Q: How does a small protein grip a mostly helical surface where greasy side chains lie among acidic and polar ones? The target is the nucleoside diphosphate kinase regulator from Bosea, and the design is a 66-residue minibinder.

Target sequence: MTPLPQIIITHEDLAILSGLIEKAMASGRYTAATRLADELHRAQVVEAARAPRDCLRLNIGGQYLEERSGAVRDIVLVAGRSSAAVGLVSVLSQVGTALLGLSAGQRIGWLDPRGKPRWLRLLRVDGGISGTVPLA

Starting binder: SDRVRALRARLEYLIPNDPAGALAILREMAAYLEARQGRTEGKAEREALLALFVESWRANARRVMQ

Co-folded model of the target and the binder:
């Protein structure tokens, strides 16, 4: 059995996410709210200063791979609405919830409505510590 | 009401003892409530279920923050 990856959430983001879940509940988006709450139940909550820079958080950009299609996408994870035109992915969307709190190199999967596995891999986080050595 | 009482009893047990099991029930409740939004039939029970869902979700979420 493959365990779900440990995700990391800052205290600041947790407060924002909790409010967002309550707003989603008030607007009748119960499935999206519950899906996000499920992710938070397995999160390690840390101080912002202790969060790894390669961990995807709210308002931080990153790049992920959709493993089934091979597509690579640059996105910014946001609390607001998604916008494909500018690469904004709502944290309430299936993809946004799945990527939240992952560190670069981690992957997460679920079954799509047809029962086929769908896997995403976080490739990098903007401003992350990907082992980068300063250029000469 | 029998449904609401049964779910309350299960959630009251599961939240302190098996939060993952509580989440599974909350997920099913969410799907049920979302699918039936706007219907006049069964509105009182749906409102009771929604209140239970919100209350239980908050209680279960507090355990994660520990």
């Amino acid at each position: 059995m493959t365990p779900l990856p440990q995700i990391i959430i800052t205290h600041e983001d947790l407060a924002i996410l909790s409010g967002l879940i309550e707003k989603a509940m008030a607007s009748g988006r119960y499935t999206a709210a519950t899906r996000l709450a499920d992710e938070l139940h397995r999160a390690q909550v840390v101080e912002a200063a202790r969060a790894p820079r390669d961990c995807l958080r709210l308002n931080i950009g990153g790049q992920y791979l959709e493993e089934r299609s091979g597509a690579v996408r640059d996105i910014v994870l946001v609390a607001g609405r998604s916008s494909a035109a500018v690469g904004l992915v709502s944290v309430l969307s299936q993809v946004g919830t799945a990527l939240l709190g992952l560190s670069a190199g981690q992957r997460i999967g679920w079954l799509d409505p047809r029962g086929k596995p769908r896997w995403l891999r976080l490739l990098r986080v903007d401003g992350g510590i990907s082992g980068t050595v300063p250029l000469a | 009401s029998d449904r609401v009482r049964a779910l309350r009893a299960r959630l009251e047990y599961l939240i302190p003892n098996d939060p993952a099991g509580a989440l599974a029930i909350l997920r099913e409740m969410a799907a049920y409530l979302e699918a039936r939004q706007g219907r006049t039939e069964g509105k009182a029970e749906r409102e009771a279920l929604l209140a239970l869902f919100v209350e239980s979700w908050r209680a279960n979420a507090r355990r994660v923050m520990q």

A: It has to cover nonpolar surface while finding partners for the polar groups it takes out of water. Every structure and binding outcome here is computed, not measured.

Q: For the first trial, does Q37Y/R58S help, hurt or do neither?

A: It hurts predicted binding, so the start remains the incumbent, the best design so far. Binder Q37, in a loop, hydrogen-bonds to the backbone of target G28 and lies against target Y30, while R58, on binder helix 3, forms a salt bridge with target E22. The variant has no reliable pose, and neither swap can be blamed alone.

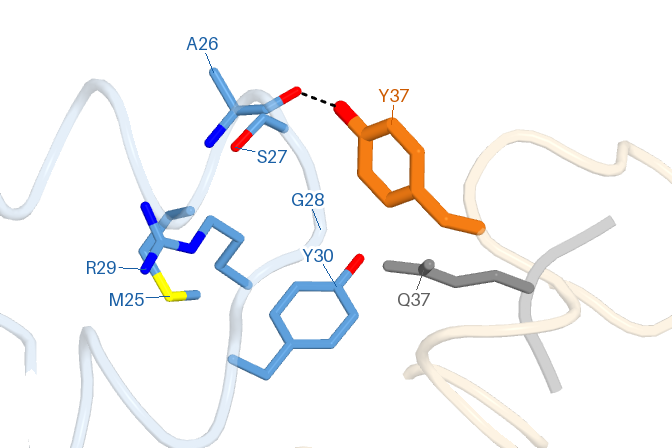
Q37Y near target G28, R29 and Y30, with the old side chain gray, the new one orange and target residues blue. In every panel, a dashed line is a polar contact in that particular model; the text follows the consensus of the predictions, so the two can differ.

Q: Gain, loss or no change from A61L?

A: A large predicted gain, and it becomes the incumbent. On helix 3, alanine grazes target H41, whereas leucine brushes target L14 and S18. Binder L50 and F53 also leave target Y30 for target M25 and T34, respectively. A larger nonpolar side chain may seat the helix better, though such light contacts hardly explain the size of the gain.

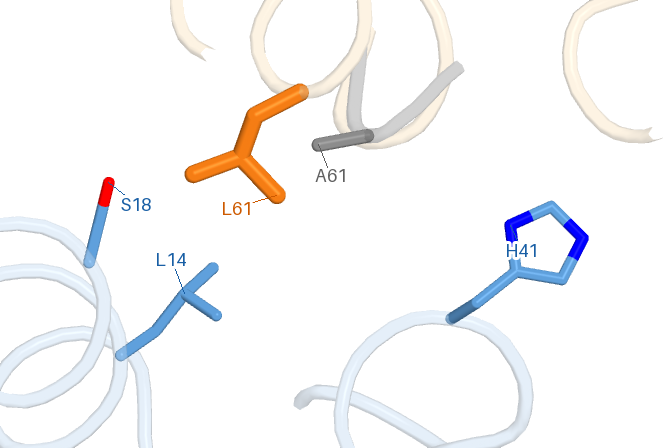
A61L with target L14, S18 and H41.

Q: True or false: relative to the incumbent, L7V/W57R would favor binding.

A: False; it is predicted to disfavor binding and is dropped. Position 7, on helix 1, has no lasting target contact either way. W57, on helix 3, rests on target I21, A37 and L40 and hydrogen-bonds to target S18. Arginine meets target M25 and A37 and pairs with target D38, and the pose shifts. The salt bridge probably cannot replace the broad ring.

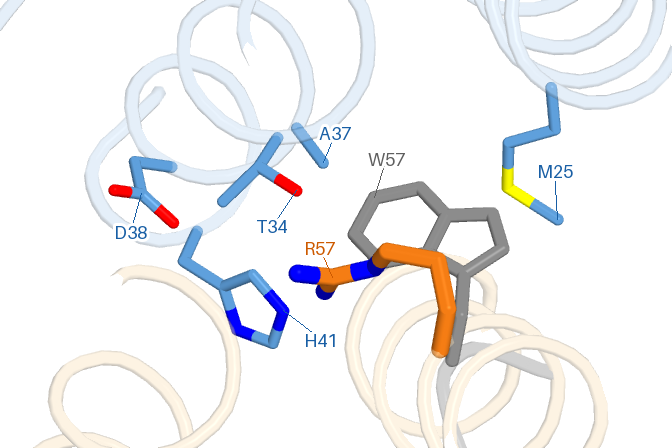
W57R near target M25, A37 and D38, with the old binder laid onto the new pose.

Q: Does L50A raise, lower or preserve binding?

A: It raises predicted binding and joins the incumbent. Both side chains touch target M25 from helix 3. With alanine, binder F53 gains target A37 and binder V54 gains target M25, while W57 trades its hydrogen bond to target S18 for packing. Less bulk may let the neighbours settle closer.

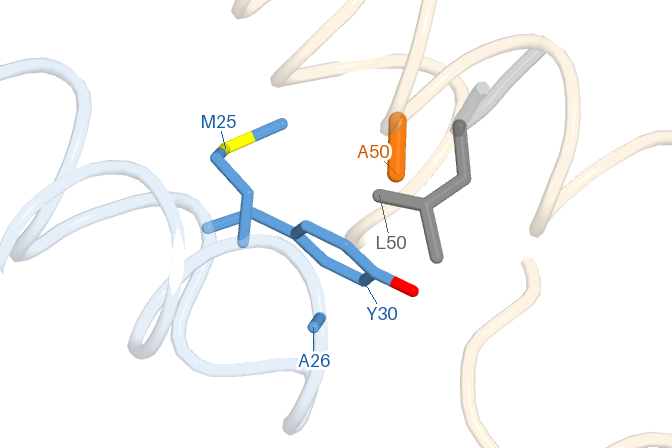
L50A with target M25, A26 and Y30.

Q: How's binding affected by W57R/N60I?

A: Very negatively, by prediction, so the incumbent stays. W57 now spans target S18, I21, A37, L40 and H41, and hydrogen-bonds to the backbone of target A37. Arginine exchanges all that for target M25 and a salt bridge with target D38, again moving the pose. Binder position 60 only skims target H41 either way, making the lost ring the likelier cause.

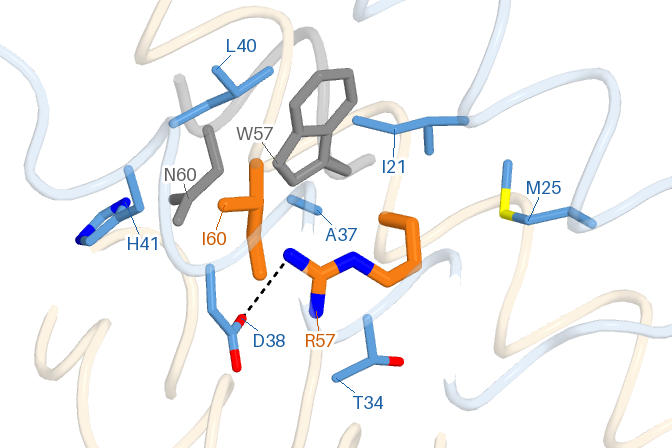
W57R/N60I with target I21, M25, A37, D38, L40 and H41.

Q: How does A30L rate: helpful, harmful or neutral?

A: Very harmful to modelled binding, and it is not kept. Binder A30, on helix 2, sits against target T34. The leucine variant cannot be placed with confidence, so crowding is only an inference.

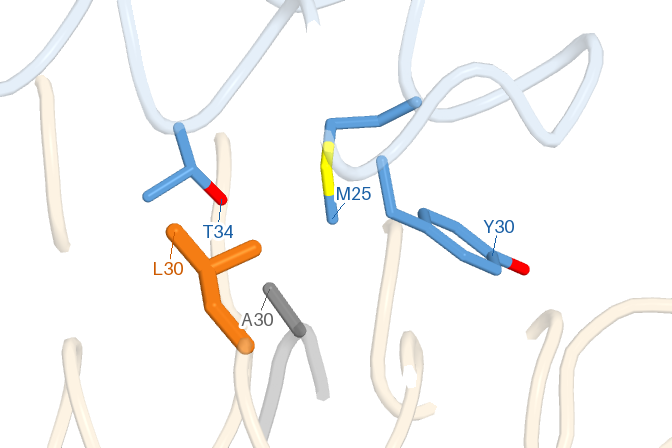
A30L with target M25, Y30 and T34.

Q: And from A30F: gain, loss or no change?

A: A large predicted loss, leaving the incumbent in place. Phenylalanine reaches target M25 and Y30 instead of T34. Some contacts appear elsewhere, but binder L33 loses target Y30, L23 loses target H41, and Q37 loses its bond to the target G28 backbone. Bulk here seems to displace the neighbours.

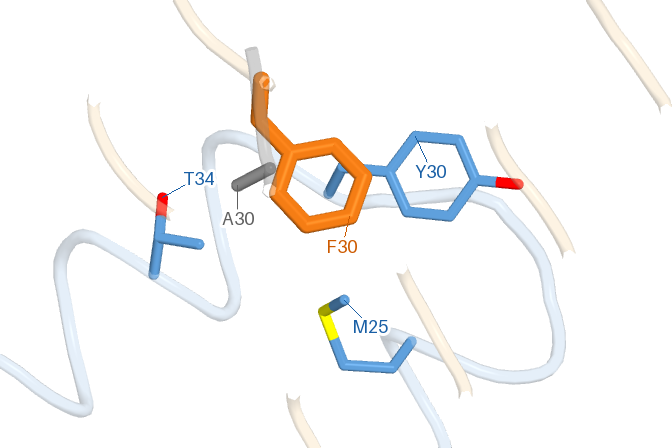
A30F with target M25, Y30 and T34.

Q: True or false: A30G/V64F would bind better than the incumbent.

A: True in the prediction, and both swaps carry forward. Glycine only skims target Y30 and T34, while phenylalanine, on helix 3, leans on target H41, which valine just grazes. Binder E34 gains packing and a backbone hydrogen bond at target T31, and L23 gains target D38, though M65 loses target L14. Glycine may let helix 2 draw closer, but this trial cannot divide the credit.

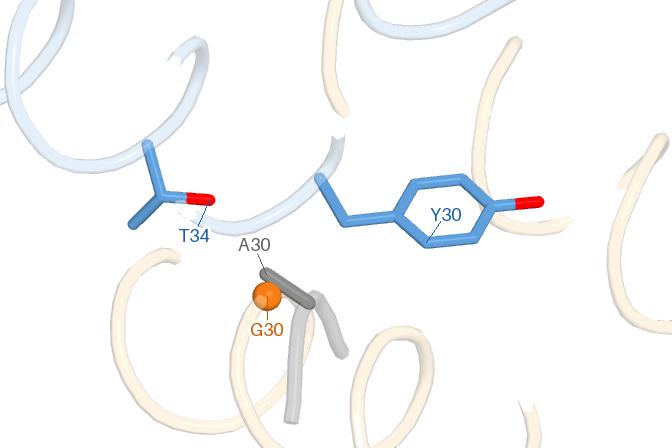
A30G with target Y30 and T34.

Q: Is binding raised, lowered or preserved by F64I?

A: Predicted binding is sharply lowered, so F64 stays. Isoleucine still contacts target H41, while binder L61 loses target L40 and M65 regains target L14. A beta-branched side chain may suit this helix poorly, but the contacts don't explain so large a drop.

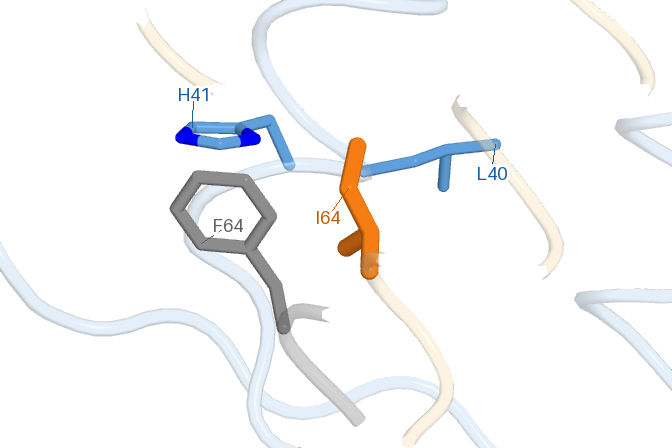
F64I with target L40 and H41.

Q: How's binding affected by L33M?

A: It isn't, really, in the model, and the incumbent holds. On helix 2, methionine keeps leucine's contact with target Y30 and adds target M25. An extra contact need not bring a gain.

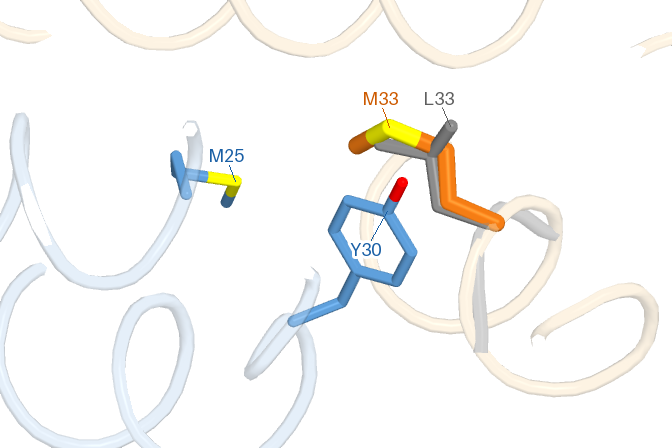
L33M with target M25 and Y30.

Q: Does G30K/E34N help, hurt or make no difference?

A: It hurts predicted binding badly and is discarded. Lysine lies on target T34 and forms a salt bridge with target D38. Asparagine, also on helix 2, keeps the bond to the target T31 backbone but trades the side-chain bond there for one to target T34. Binder Q37 shifts its hydrogen bonding from target G28 to target Y30 and T31. Bulk at binder position 30 may be the trouble again, but the shorter asparagine could contribute.

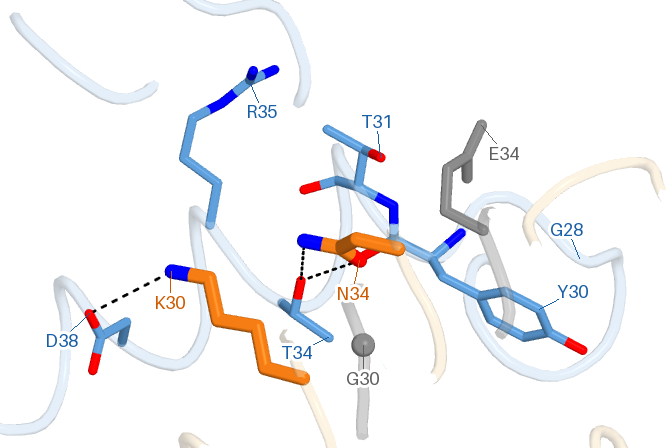
G30K/E34N with target G28, Y30, T31, T34 and D38.

Q: Is W57Q/F64L a gain, a loss or no change?

A: A predicted loss, so neither is kept. Glutamine leaves tryptophan's patch to touch target M25 and hydrogen-bond to target T34, and the pose moves. Leucine retains target H41 and adds target L40. The shift resembles the other W57 trials, which points to the missing tryptophan without isolating it.

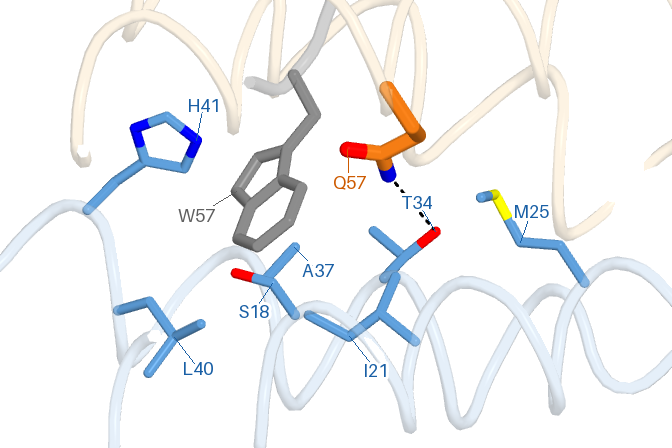
W57Q with target I21, M25, T34, A37 and L40.

Q: True or false: W57M would favor binding over the incumbent.

A: False; it is expected to weaken binding, and W57 stays. Methionine settles on target M25, A33 and T34 in an altered pose, giving up the ring's packing and its bond to the target A37 backbone. This lone swap suggests that being nonpolar is not enough here.

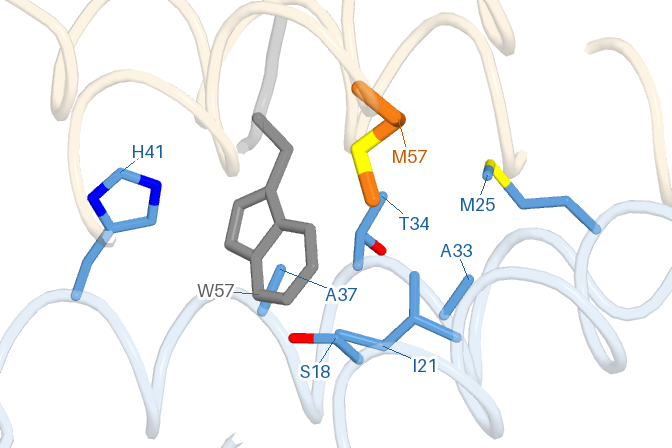
W57M with target I21, M25, A33, T34 and A37.

Q: Would L23H/R27A raise, lower or preserve binding?

A: It greatly lowers computed binding, and the incumbent stands. On helix 2, histidine keeps leucine's contacts with target D38 and H41 and adds a hydrogen bond to that aspartate. Alanine gives up R27's salt bridge with target D38 and has no steady contact. Losing the charge pair is a plausible cause, though histidine may share the blame.

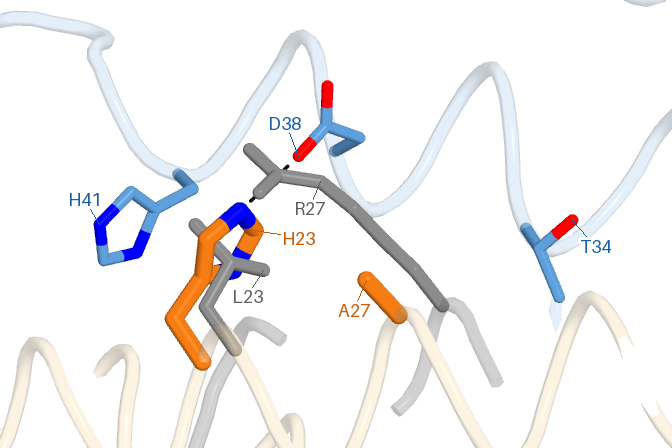
L23H/R27A with target T34, D38 and H41.

Q: What does L26K do to binding?

A: It is predicted to weaken it severely, so L26 stays. Either side chain just brushes target T34, yet binder L23 loses target D38 and R58 loses a bond to the target S18 backbone. Direct contacts don't explain this; perhaps leucine supports helix 2 within the binder's fold, where a charge would be costly.

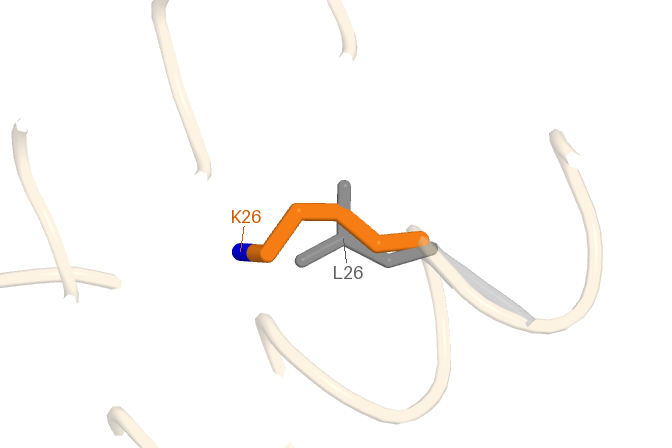
L26K, with no target residue close enough to be drawn.

Q: Rate F64S: helps, hurts or neutral?

A: Neutral for predicted binding, and the incumbent is unchanged. Serine scarcely reaches target H41, and binder R58 gains packing against target E22. So the ring seems dispensable. L61 loses target L40 here too, so that loss alone is unlikely to explain F64I.

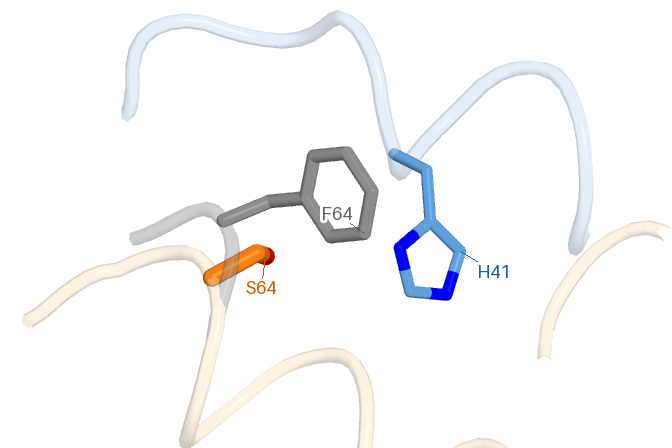
F64S with target H41.

Q: Gain, loss or no change from F53A?

A: A large predicted loss, and it is dropped. F53, on helix 3, covers target M25, T34 and A37. With alanine no dependable pose emerges, which suggests that this ring anchors the interface.

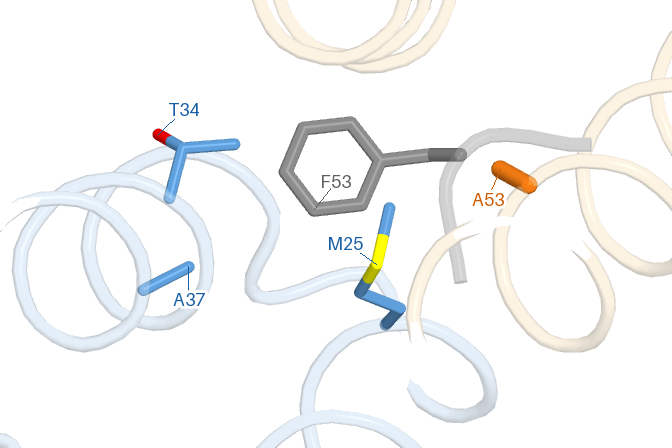
F53A with target M25, T34 and A37.

Q: True or false: Q37P/M65R would improve on the incumbent.

A: False; modelled binding weakens, and neither swap is kept. Proline loses the glutamine's hold on target G28 and Y30. Near the binder's end, M65 rests on target V45, whereas arginine only grazes target H11, L14 and V45. Either loss could matter.

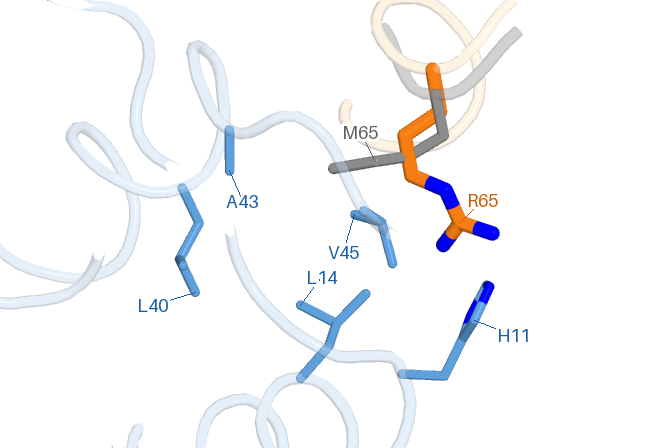
M65R with target H11, L14 and V45.

Q: Which design is best overall?

A: The one carrying A30G/L50A/A61L/V64F. It is predicted to bind far better than the start, with a confidently modelled interface.

Final binder: SDRVRALRARLEYLIPNDPAGALAILREMGAYLEARQGRTEGKAEREALAALFVESWRANLRRFMQ

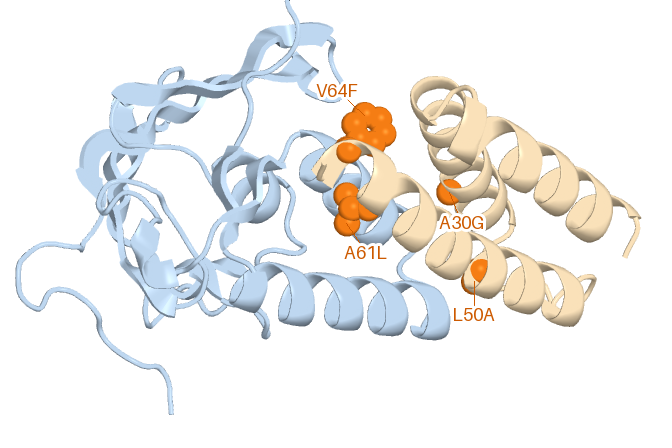
The whole final complex, with the target pale blue, the binder pale orange and side chains that differ from the start as orange spheres.

Q: What does this target want from a binder?

A: The predictions favor large aromatics at the centre: F53 over target M25, T34 and A37, and W57 across target I21, A37, L40 and H41. Around them they favor leucine at binder positions 26 and 61, alanine at 50, and glycine or alanine at 30.

They also favor keeping the polar partners: R27 with target D38, R58 with target E22, E34 with target T31, and Q37 with the target G28 backbone. That evidence, like the case for nonpolar L23 and M65, comes only from paired swaps.

Binder position 33 tolerates methionine, and 64 tolerates serine but not isoleucine. The predictions argue against bulk at 30, lysine at 26, and giving up either central ring, even for a new salt bridge.